# Substitutions in a minibinder against a Pseudomonas cupin

The target was a cupin type-2 domain-containing protein from Pseudomonas.

Target sequence: MKPSMLTPLFTALIALALQGCSNSASTVAIERKVLLQSSASWDSTPYTHYPYAEPQLSVLKLKIPANTQLPWHRHAMPNAAYVLSGELTIESKESGQVRRVKQGEAVAEMVNITHRGVTGEEPVELIVFYAGSEGIPLSE

Starting minibinder sequence: SKEMKEQIREALEQQKEQLRQQAEQLEQQNAEAAKEGSPEAARQIEQRKQQIKQIYRQIQQLFMLLMMLAMMP

Modelled complex:
Amino acid sequence: MKPSMLTPLFTALIALALQGCSNSASTVAIERKVLLQSSASWDSTPYTHYPYAEPQLSVLKLKIPANTQLPWHRHAMPNAAYVLSGELTIESKESGQVRRVKQGEAVAEMVNITHRGVTGEEPVELIVFYAGSEGIPLSE
Amino acid sequence: SKEMKEQIREALEQQKEQLRQQAEQLEQQNAEAAKEGSPEAARQIEQRKQQIKQIYRQIQQLFMLLMMLAMMP
């Protein structure tokens, strides 16, 4: 009595063939990540409206050295920032509240509230978008 | 020196805040004058608008100086 040798080999080949197909697709569909969607600044103060004057969009790239306290200022229009590298701390002058924004994060910035950016031991690079108006300065 | 840089920074910040308060006061005066509706009030409103615009230009100059100072070693 000799058992057939063909049955075990046939089962093993089917299992191997199925494993080989599992990793062939690296097709990337459109990738979408919402980094910021807010009707309020980071301190929960609601935005009211966009300026009524002629629209003028601005996008700035800022590089801030380490160990820097930027001046106190205000913006008259909705604006948002995205941190490319480093970590930015935002400080509200009147409330003393702070917000830390890390690399890869976006933040809803303050409108008509005095604030400043502060850097620690690393420099910070960021992009800032302003939904502004002709003739209105971006900072005051 | 660090002490001199800090003294300059504080003076510029104080001057910028004083200019902002002046602009706010002129804006309030224009809001009150607008209630009168006389030709003299209209002339005062326009004159104050030009003063406010000039004050904001000075504020921008001080802000740019403060930015440069903050980025110096």
């Amino acid at each position: 009595m000799k058992p057939s040798m063909l049955t075990p080999l046939f089962t093993a080949l089917i299992a191997l063939a199925l494993q080989g197909c599992s990793n062939s697709a690296s097709t990337v569909a459109i990738e979408r990540k919402v980094l910021l969607q807010s009707s309020a600044s980071w301190d929960s103060t609601p935005y009211t409206h966009y300026p009524y004057a002629e629209p003028q969009l601005s996008v700035l790239k800022l590089k801030i050295p380490a160990n820097t306290q930027l001046p106190w200022h205000r913006h008259a229009m909705p604006n948002a920032a995205y941190v490319l590298s480093g970590e930015l701390t935002i400080e509200s002058k009147e409330s003393g509240q702070v917000r830390r924004v890390k690399q890869g994060e976006a933040v809803a910035e303050m409108v008509n509230i005095t604030h400043r950016g502060v850097t620690g031991e690393e420099p910070v690079e960021l992009i800032v978008f302003y939904a502004g108006s002709e003739g209105i300065p971006l900072s005051e | 020196s660090k002490e001199m840089k800090e003294q300059i920074r504080e003076a510029l910040e104080q001057q910028k805040e004083q200019l902002r308060q002046q602009a706010e006061q002129l804006e309030q005066q224009n809001a009150e004058a607008a209630k009168e509706g006389s030709p003299e009030a209209a002339r005062q409103i326009e004159q104050r608008k030009q003063q406010i615009k000039q004050i904001y230009r000075q504020i921008q100059q001080l802000f740019m100086l403060l930015m440069m100072l903050a980025m110096m070693p």

All structures, and the effect of every substitution, were predicted by computation rather than measured.

## Around the target's P71

The first variant carried F63W and was predicted to bind worse than the starting design, which served as the reference. F63, in the binder's second helix, lay against the target's P71, H73 and S139. With tryptophan there, the binder could not be placed reliably. The larger indole ring may have fitted poorly between the target's two loop segments.

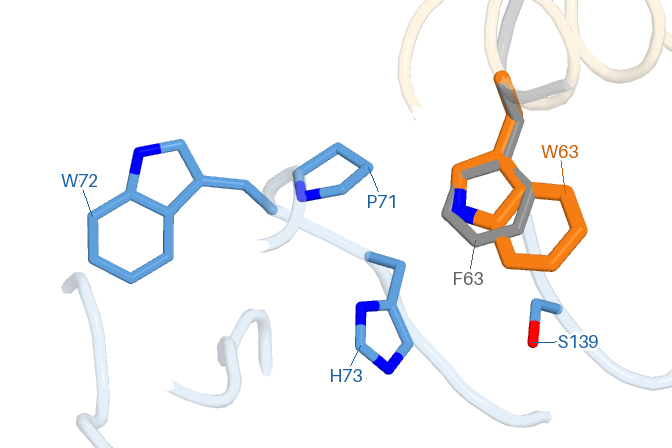
F63W, overlaid on the reference pose near the target's P71, W72, H73 and S139, with the old side chain gray, the new one orange and target residues blue. Throughout, dashed lines are the polar contacts of just the one model drawn; the description keeps to bonds found in a majority of the models.

M67Q weakened the modelled interaction. One turn further along helix 2, M67 had rested on the target's L70 and P71, and the variant had no dependable binding pose. Glutamine is about as long as methionine but ends in a polar amide, which probably suited this nonpolar surface less well.

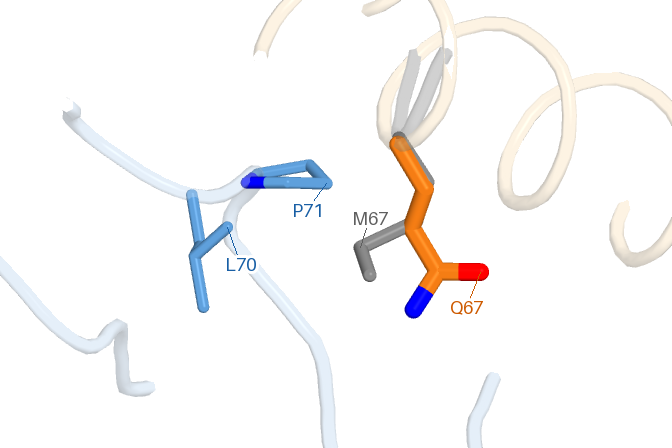
M67Q, overlaid on the reference pose beside the target's L70 and P71.

The combination E13D+I59E+F63E was predicted to be damaging. In the reference, the binder's E13 grazed the target's P71 and W72, I59 leaned on the target's E140, and F63 met P71, H73 and S139. The variant's position on the target was uncertain. Exchanging hydrophobic side chains for acids, one of them beside E140, could have cost packing and added repulsion, but no single substitution could be blamed.

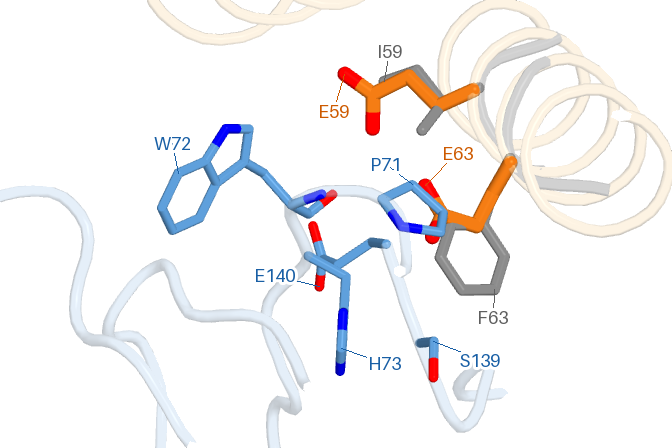
F63E and I59E, overlaid on the reference pose with the target's P71, W72, H73, S139 and E140.

With E13R, the binder was predicted to bind worse. This helix 1 glutamate had made only marginal contact with the target's P71 and W72, yet the arginine variant yielded no reliable complex. Such a small contact did not explain the result, although the reversed charge or added length may have mattered.

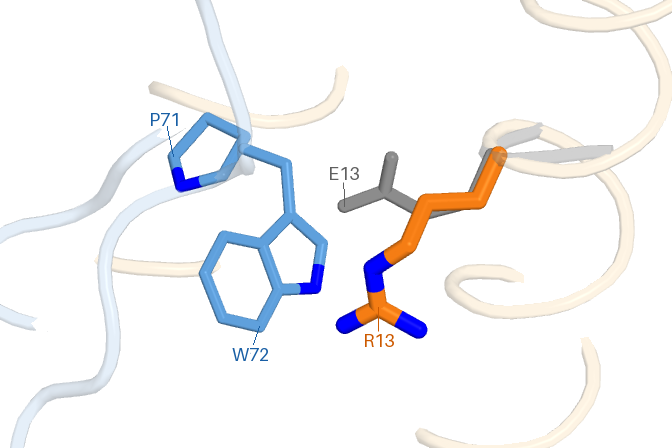
E13R, overlaid on the reference pose near the target's P71 and W72.

L66K was predicted to be damaging. L66, in helix 2, had lain against the ring of the target's P71, and with lysine the binding pose was unresolved. Lysine may have given up the leucine's compact nonpolar contact without offering a useful polar one in return.

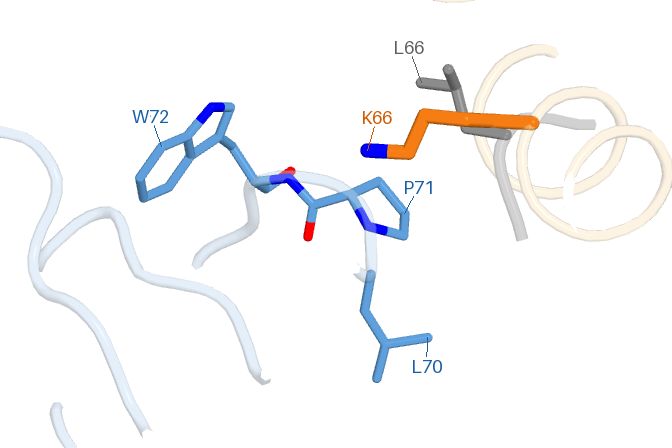
L66K, overlaid on the reference pose beside the target's L70, P71 and W72.

## Near the target's P65 and W72

The modelled interaction grew stronger with E27K+A33S+M71A. Positions 27 and 33, in helix 1, had no persistent contact with the target before or after. Near the end of helix 2, M71 had pressed against the target's P65, whereas alanine only brushed it. A large side chain therefore seemed unnecessary there, though the gain could not be assigned to any one substitution. This variant became the reference.

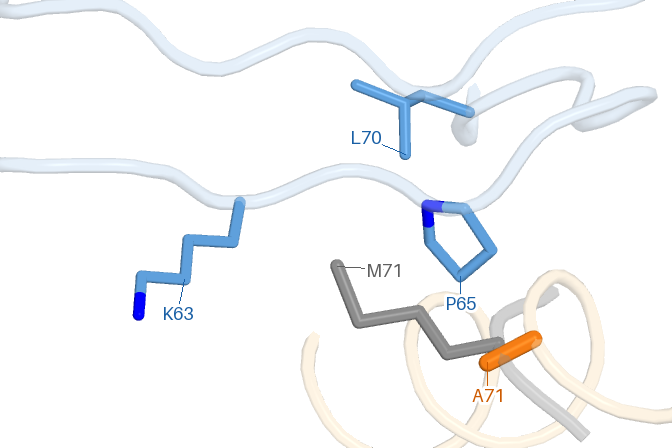
M71A with the target's K63, P65 and L70.

L66R was predicted to bind worse than this new reference. Arginine kept the contact with the target's P71 and added a hydrogen bond to the backbone of W72. Elsewhere, the binder's Y56 came against the target's G135 and I136, and the binder's K16 came close to the target's R74, a like charge. That repulsion may have offset the hydrogen bond, and L66 was retained.

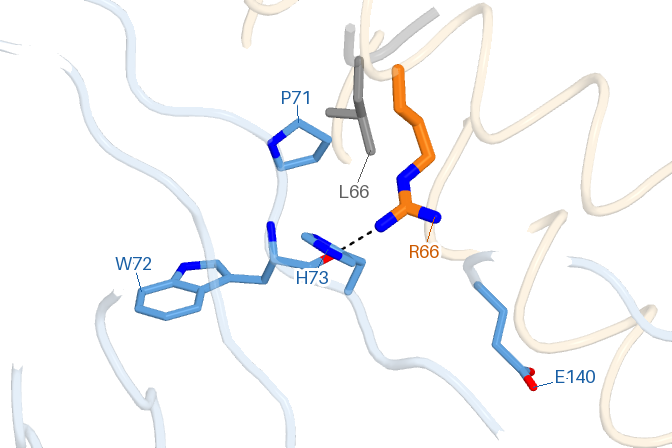
L66R with the target's P71, W72, H73 and E140.

## Along the target's E134 to P137

Y56A was predicted to be advantageous. The tyrosine, in helix 2, had rested on the target's P137, but the much smaller alanine met G135, I136 and P137. The binder's I52 also gained contact with G135, and its K53 lay against the target's E134 and formed a salt bridge with it. Removing the ring probably let the helix settle closer to the loop, where glycine leaves the backbone open to approach. Y56A was carried forward.

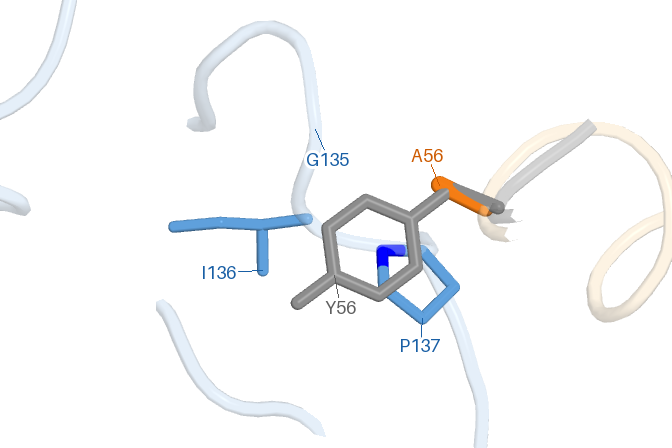
Y56A with the target's G135, I136 and P137, the old binder laid onto the new pose.

K27N made the modelled interaction much weaker. In the current reference, the binder's K27 just reached the target's G135, and asparagine lost that contact. This alone hardly accounted for so large an effect. Lysine's positive charge may have helped near the acidic E134 of the target, or asparagine, a poor helix former, may have unsettled helix 1.

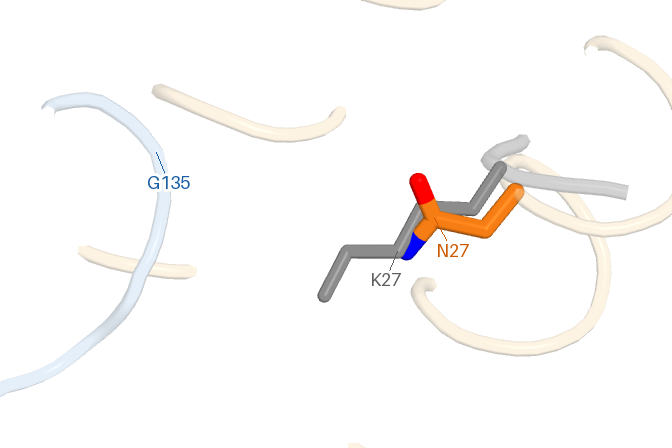
K27N near the target's G135.

The variant with Q60M was predicted to bind far worse. Q60, in helix 2, had sat against the target's P137, and with methionine no trustworthy pose emerged. Methionine has a similar reach but lacks glutamine's hydrogen-bonding groups, which suggested that this part of the loop needed a polar partner.

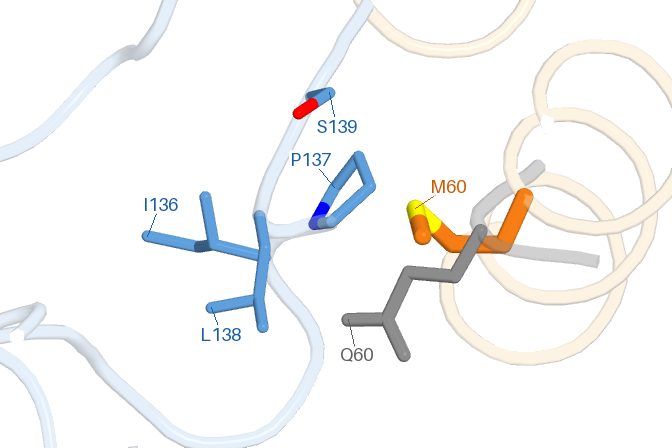
Q60M with the target's I136, P137, L138 and S139.

## Helix 2 across both loops, and the binder's outer surface

L66R, made on the reference that now contained A56, was predicted to be advantageous. As before, arginine lay against the target's P71 and hydrogen-bonded to the backbone of W72. This time the binder's K16 met the target's E140, with no new approach to R74. The binder's Q60 also moved from P137 to L138, touching it and forming a hydrogen bond to its backbone.

The two backgrounds for L66R differed only by Y56A, so the value of the arginine depended on position 56. The smaller residue probably allowed a seating of the helix in which both loops could be engaged well. R66 joined the reference.

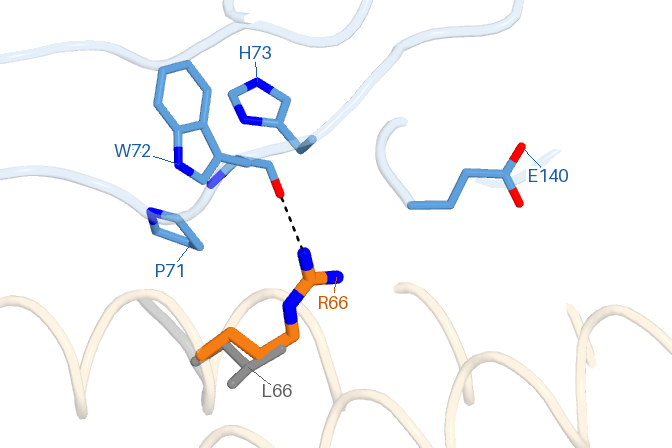
L66R with the target's P71, W72, H73 and E140.

K53P weakened the modelled interaction. Proline still touched the target's E134 and also reached G135, but the lysine's salt bridge with E134 was gone. Proline also lacks the backbone NH that a helix uses for hydrogen bonding, so both lost charge pairing and distortion of helix 2 were plausible causes.

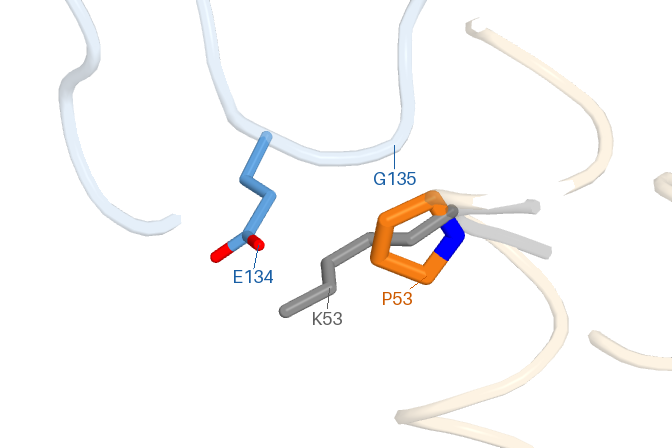
K53P beside the target's E134 and G135.

K35I was predicted to be tolerated, with about the same outcome as the reference. Neither lysine nor isoleucine at this helix 1 position made lasting contact with the target, which was consistent with the lack of effect. The reference kept K35.

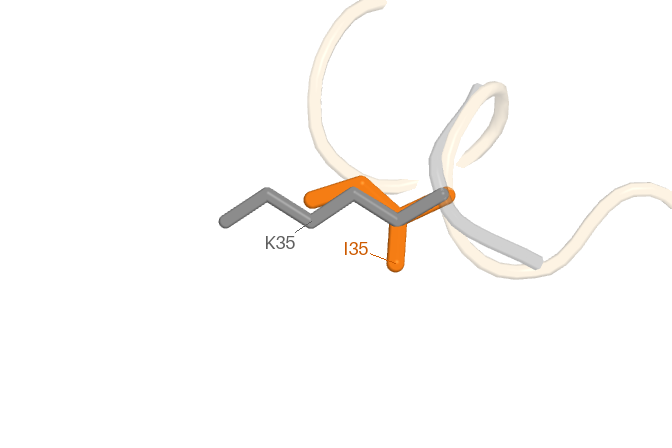
K35I, with no target residue close enough to be drawn.

R66Y was predicted to be severely damaging. Tyrosine preserved the contact with the target's P71 but lost the hydrogen bond to the W72 backbone, and the binder's I59 lost its contact with the target's E140. Covering the proline was evidently not sufficient. The rigid ring may have been unable to reach the backbone as arginine did, and may also have nudged the helix out of place.

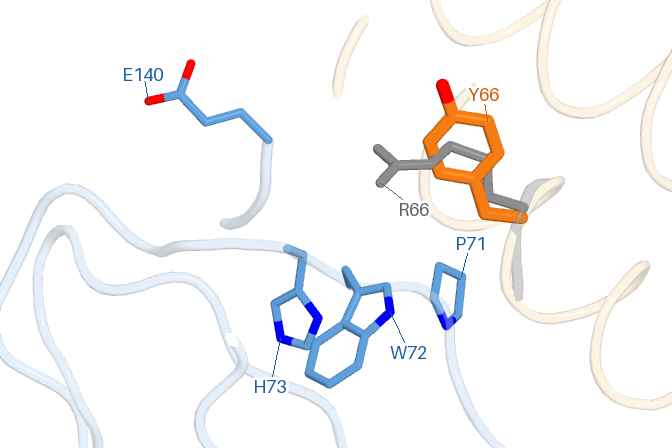
R66Y with the target's P71, W72, H73 and E140.

With Q60D, the binder was predicted to bind better. In the reference, Q60 touched the target's L138 and hydrogen-bonded to the backbone of both L138 and S139. Aspartate kept these interactions and added contact with P137. A short carboxylate is well suited to accepting hydrogen bonds from backbone NH groups and may have held the loop more snugly, a reading that also fitted the poor result with methionine. This variant became the reference.

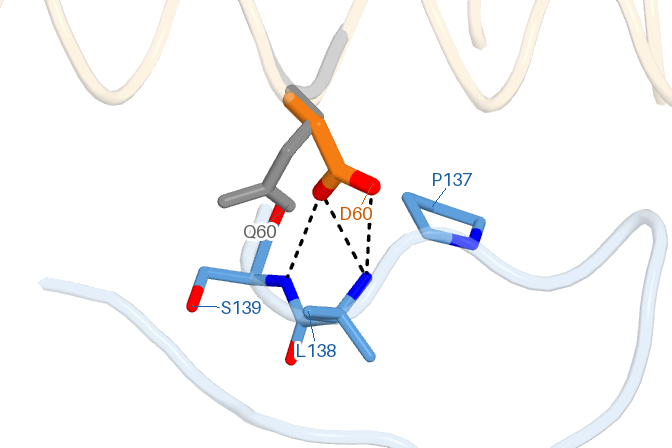
Q60D with the target's P137, L138 and S139.

A23S+K35I+S38T left the modelled interaction essentially unchanged. The binder's positions 23 and 35 lay in helix 1, and position 38 lay in the loop between the helices. None engaged the target consistently before or after substitution, and the set was not adopted.

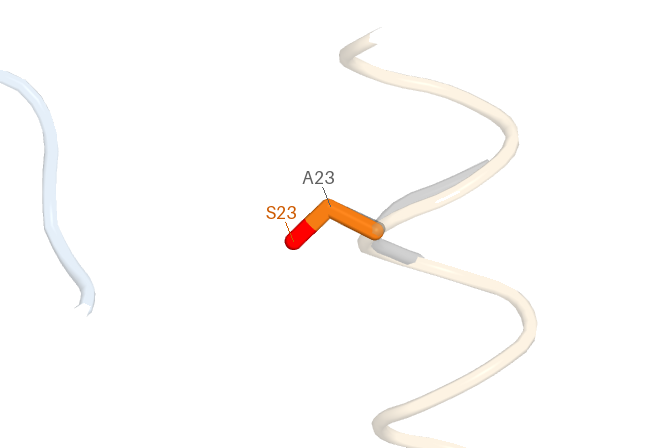
A23S, with no target residue close enough to be drawn.

The variant K27E+A56L+I59L was predicted to bind far worse. In the reference, the binder's K27 skimmed the target's G135, A56 fitted against G135, I136 and P137, and I59 rested on P137. The variant could not be positioned with any certainty. Leucine at 56 may have restored the crowding that Y56A seemed to relieve, and the positive charge at 27 was again lost. These effects could not be separated from each other or from the altered branching at 59.

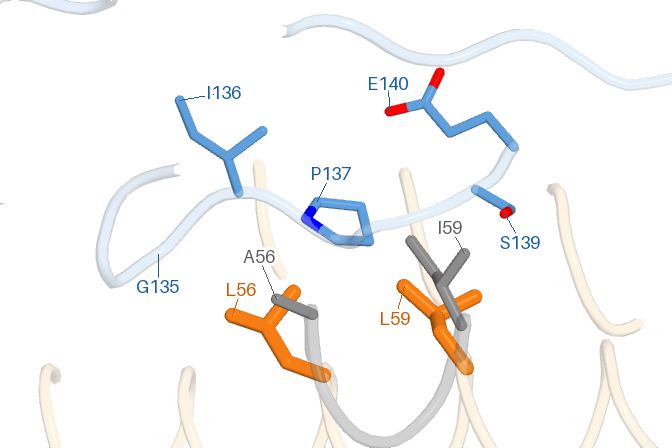
A56L and I59L, overlaid on the reference pose with the target's G135, I136, P137, S139 and E140.

E46A was predicted to be neutral. Although it belonged to helix 2, the binder's E46 had no regular partner on the target, and alanine gained none. Removing this charge offered no apparent benefit, so E46 stayed.

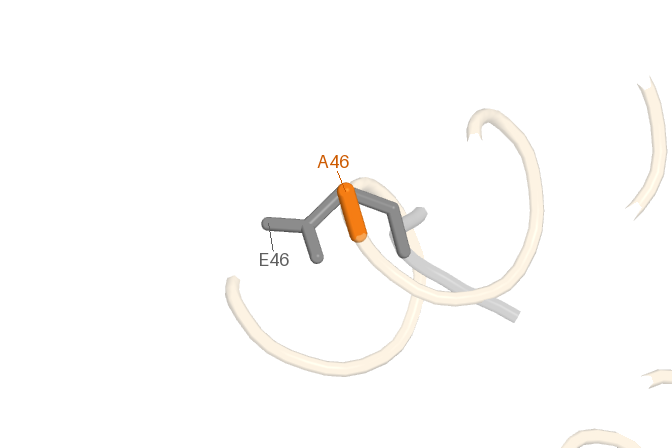
E46A, with no target residue close enough to be drawn.

K35I, now made on the reference containing D60, was again predicted to be tolerated, with no appreciable gain or loss. Position 35 of the binder remained outside the interface with either side chain, and the substitution was not kept.

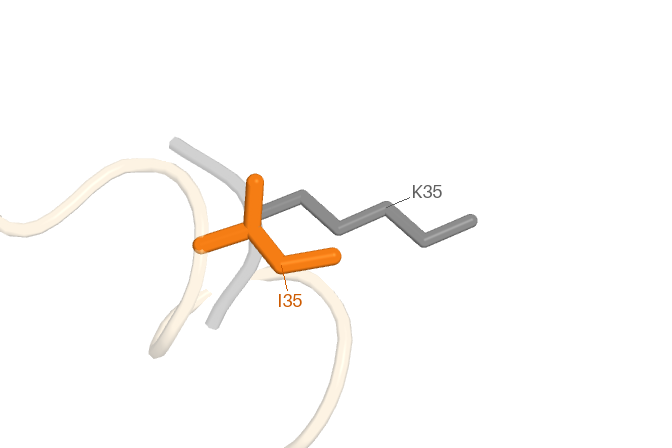
K35I, with no target residue near enough to appear.

## The whole interface

The best design overall carried E27K+A33S+Y56A+Q60D+L66R+M71A. It was predicted to bind far better than the starting design, and its interface was modelled with confidence.

Final minibinder sequence: SKEMKEQIREALEQQKEQLRQQAEQLKQQNAESAKEGSPEAARQIEQRKQQIKQIARQIDQLFMLRMMLAAMP

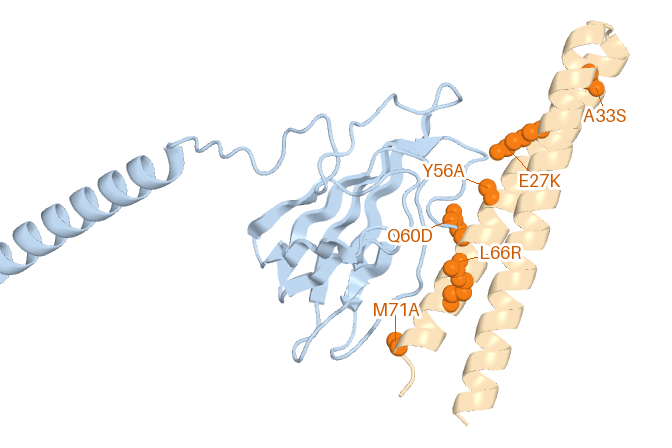
The final complex, with the target pale blue, the binder pale orange and the side chains that differ from the start shown as orange spheres.

The predictions favored a binder that laid one face of helix 2 across a site made mostly of loops. Against the target's P71 segment, they favored phenylalanine at binder position 63, touching P71, H73 and S139, and methionine at 67, touching L62, L70 and P71. Arginine at 66 covered P71 and bonded to the W72 backbone, but it was advantageous only once position 56 was alanine. The binder's A70 and A71 completed this end with small contacts to the target's P71 and P65, respectively.

Along the target's E134 to E140 segment, the predictions favored a small side chain at binder position 56, close against G135, I136 and P137. They favored aspartate at 60, a short hydrogen-bond acceptor for the backbone of L138 and S139, and lysine at 53, which in the final model formed salt bridges with the target's E54 and E134. The binder's I52 and I59 supplied nonpolar contact with G135 and P137, respectively. In helix 1, K16 lay against the target's E140, and lysine was preferred to asparagine at 27 despite its slight contact.

The predictions disfavored bulk at binder position 56, tryptophan at 63, glutamine at 67, methionine at 60, proline at 53 and tyrosine at 66. Lysine at 66 and arginine at 13 were also unfavorable, though each was tested only in the starting design. The substitutions tried at 23, 35, 38 and 46, away from the target, made little predicted difference.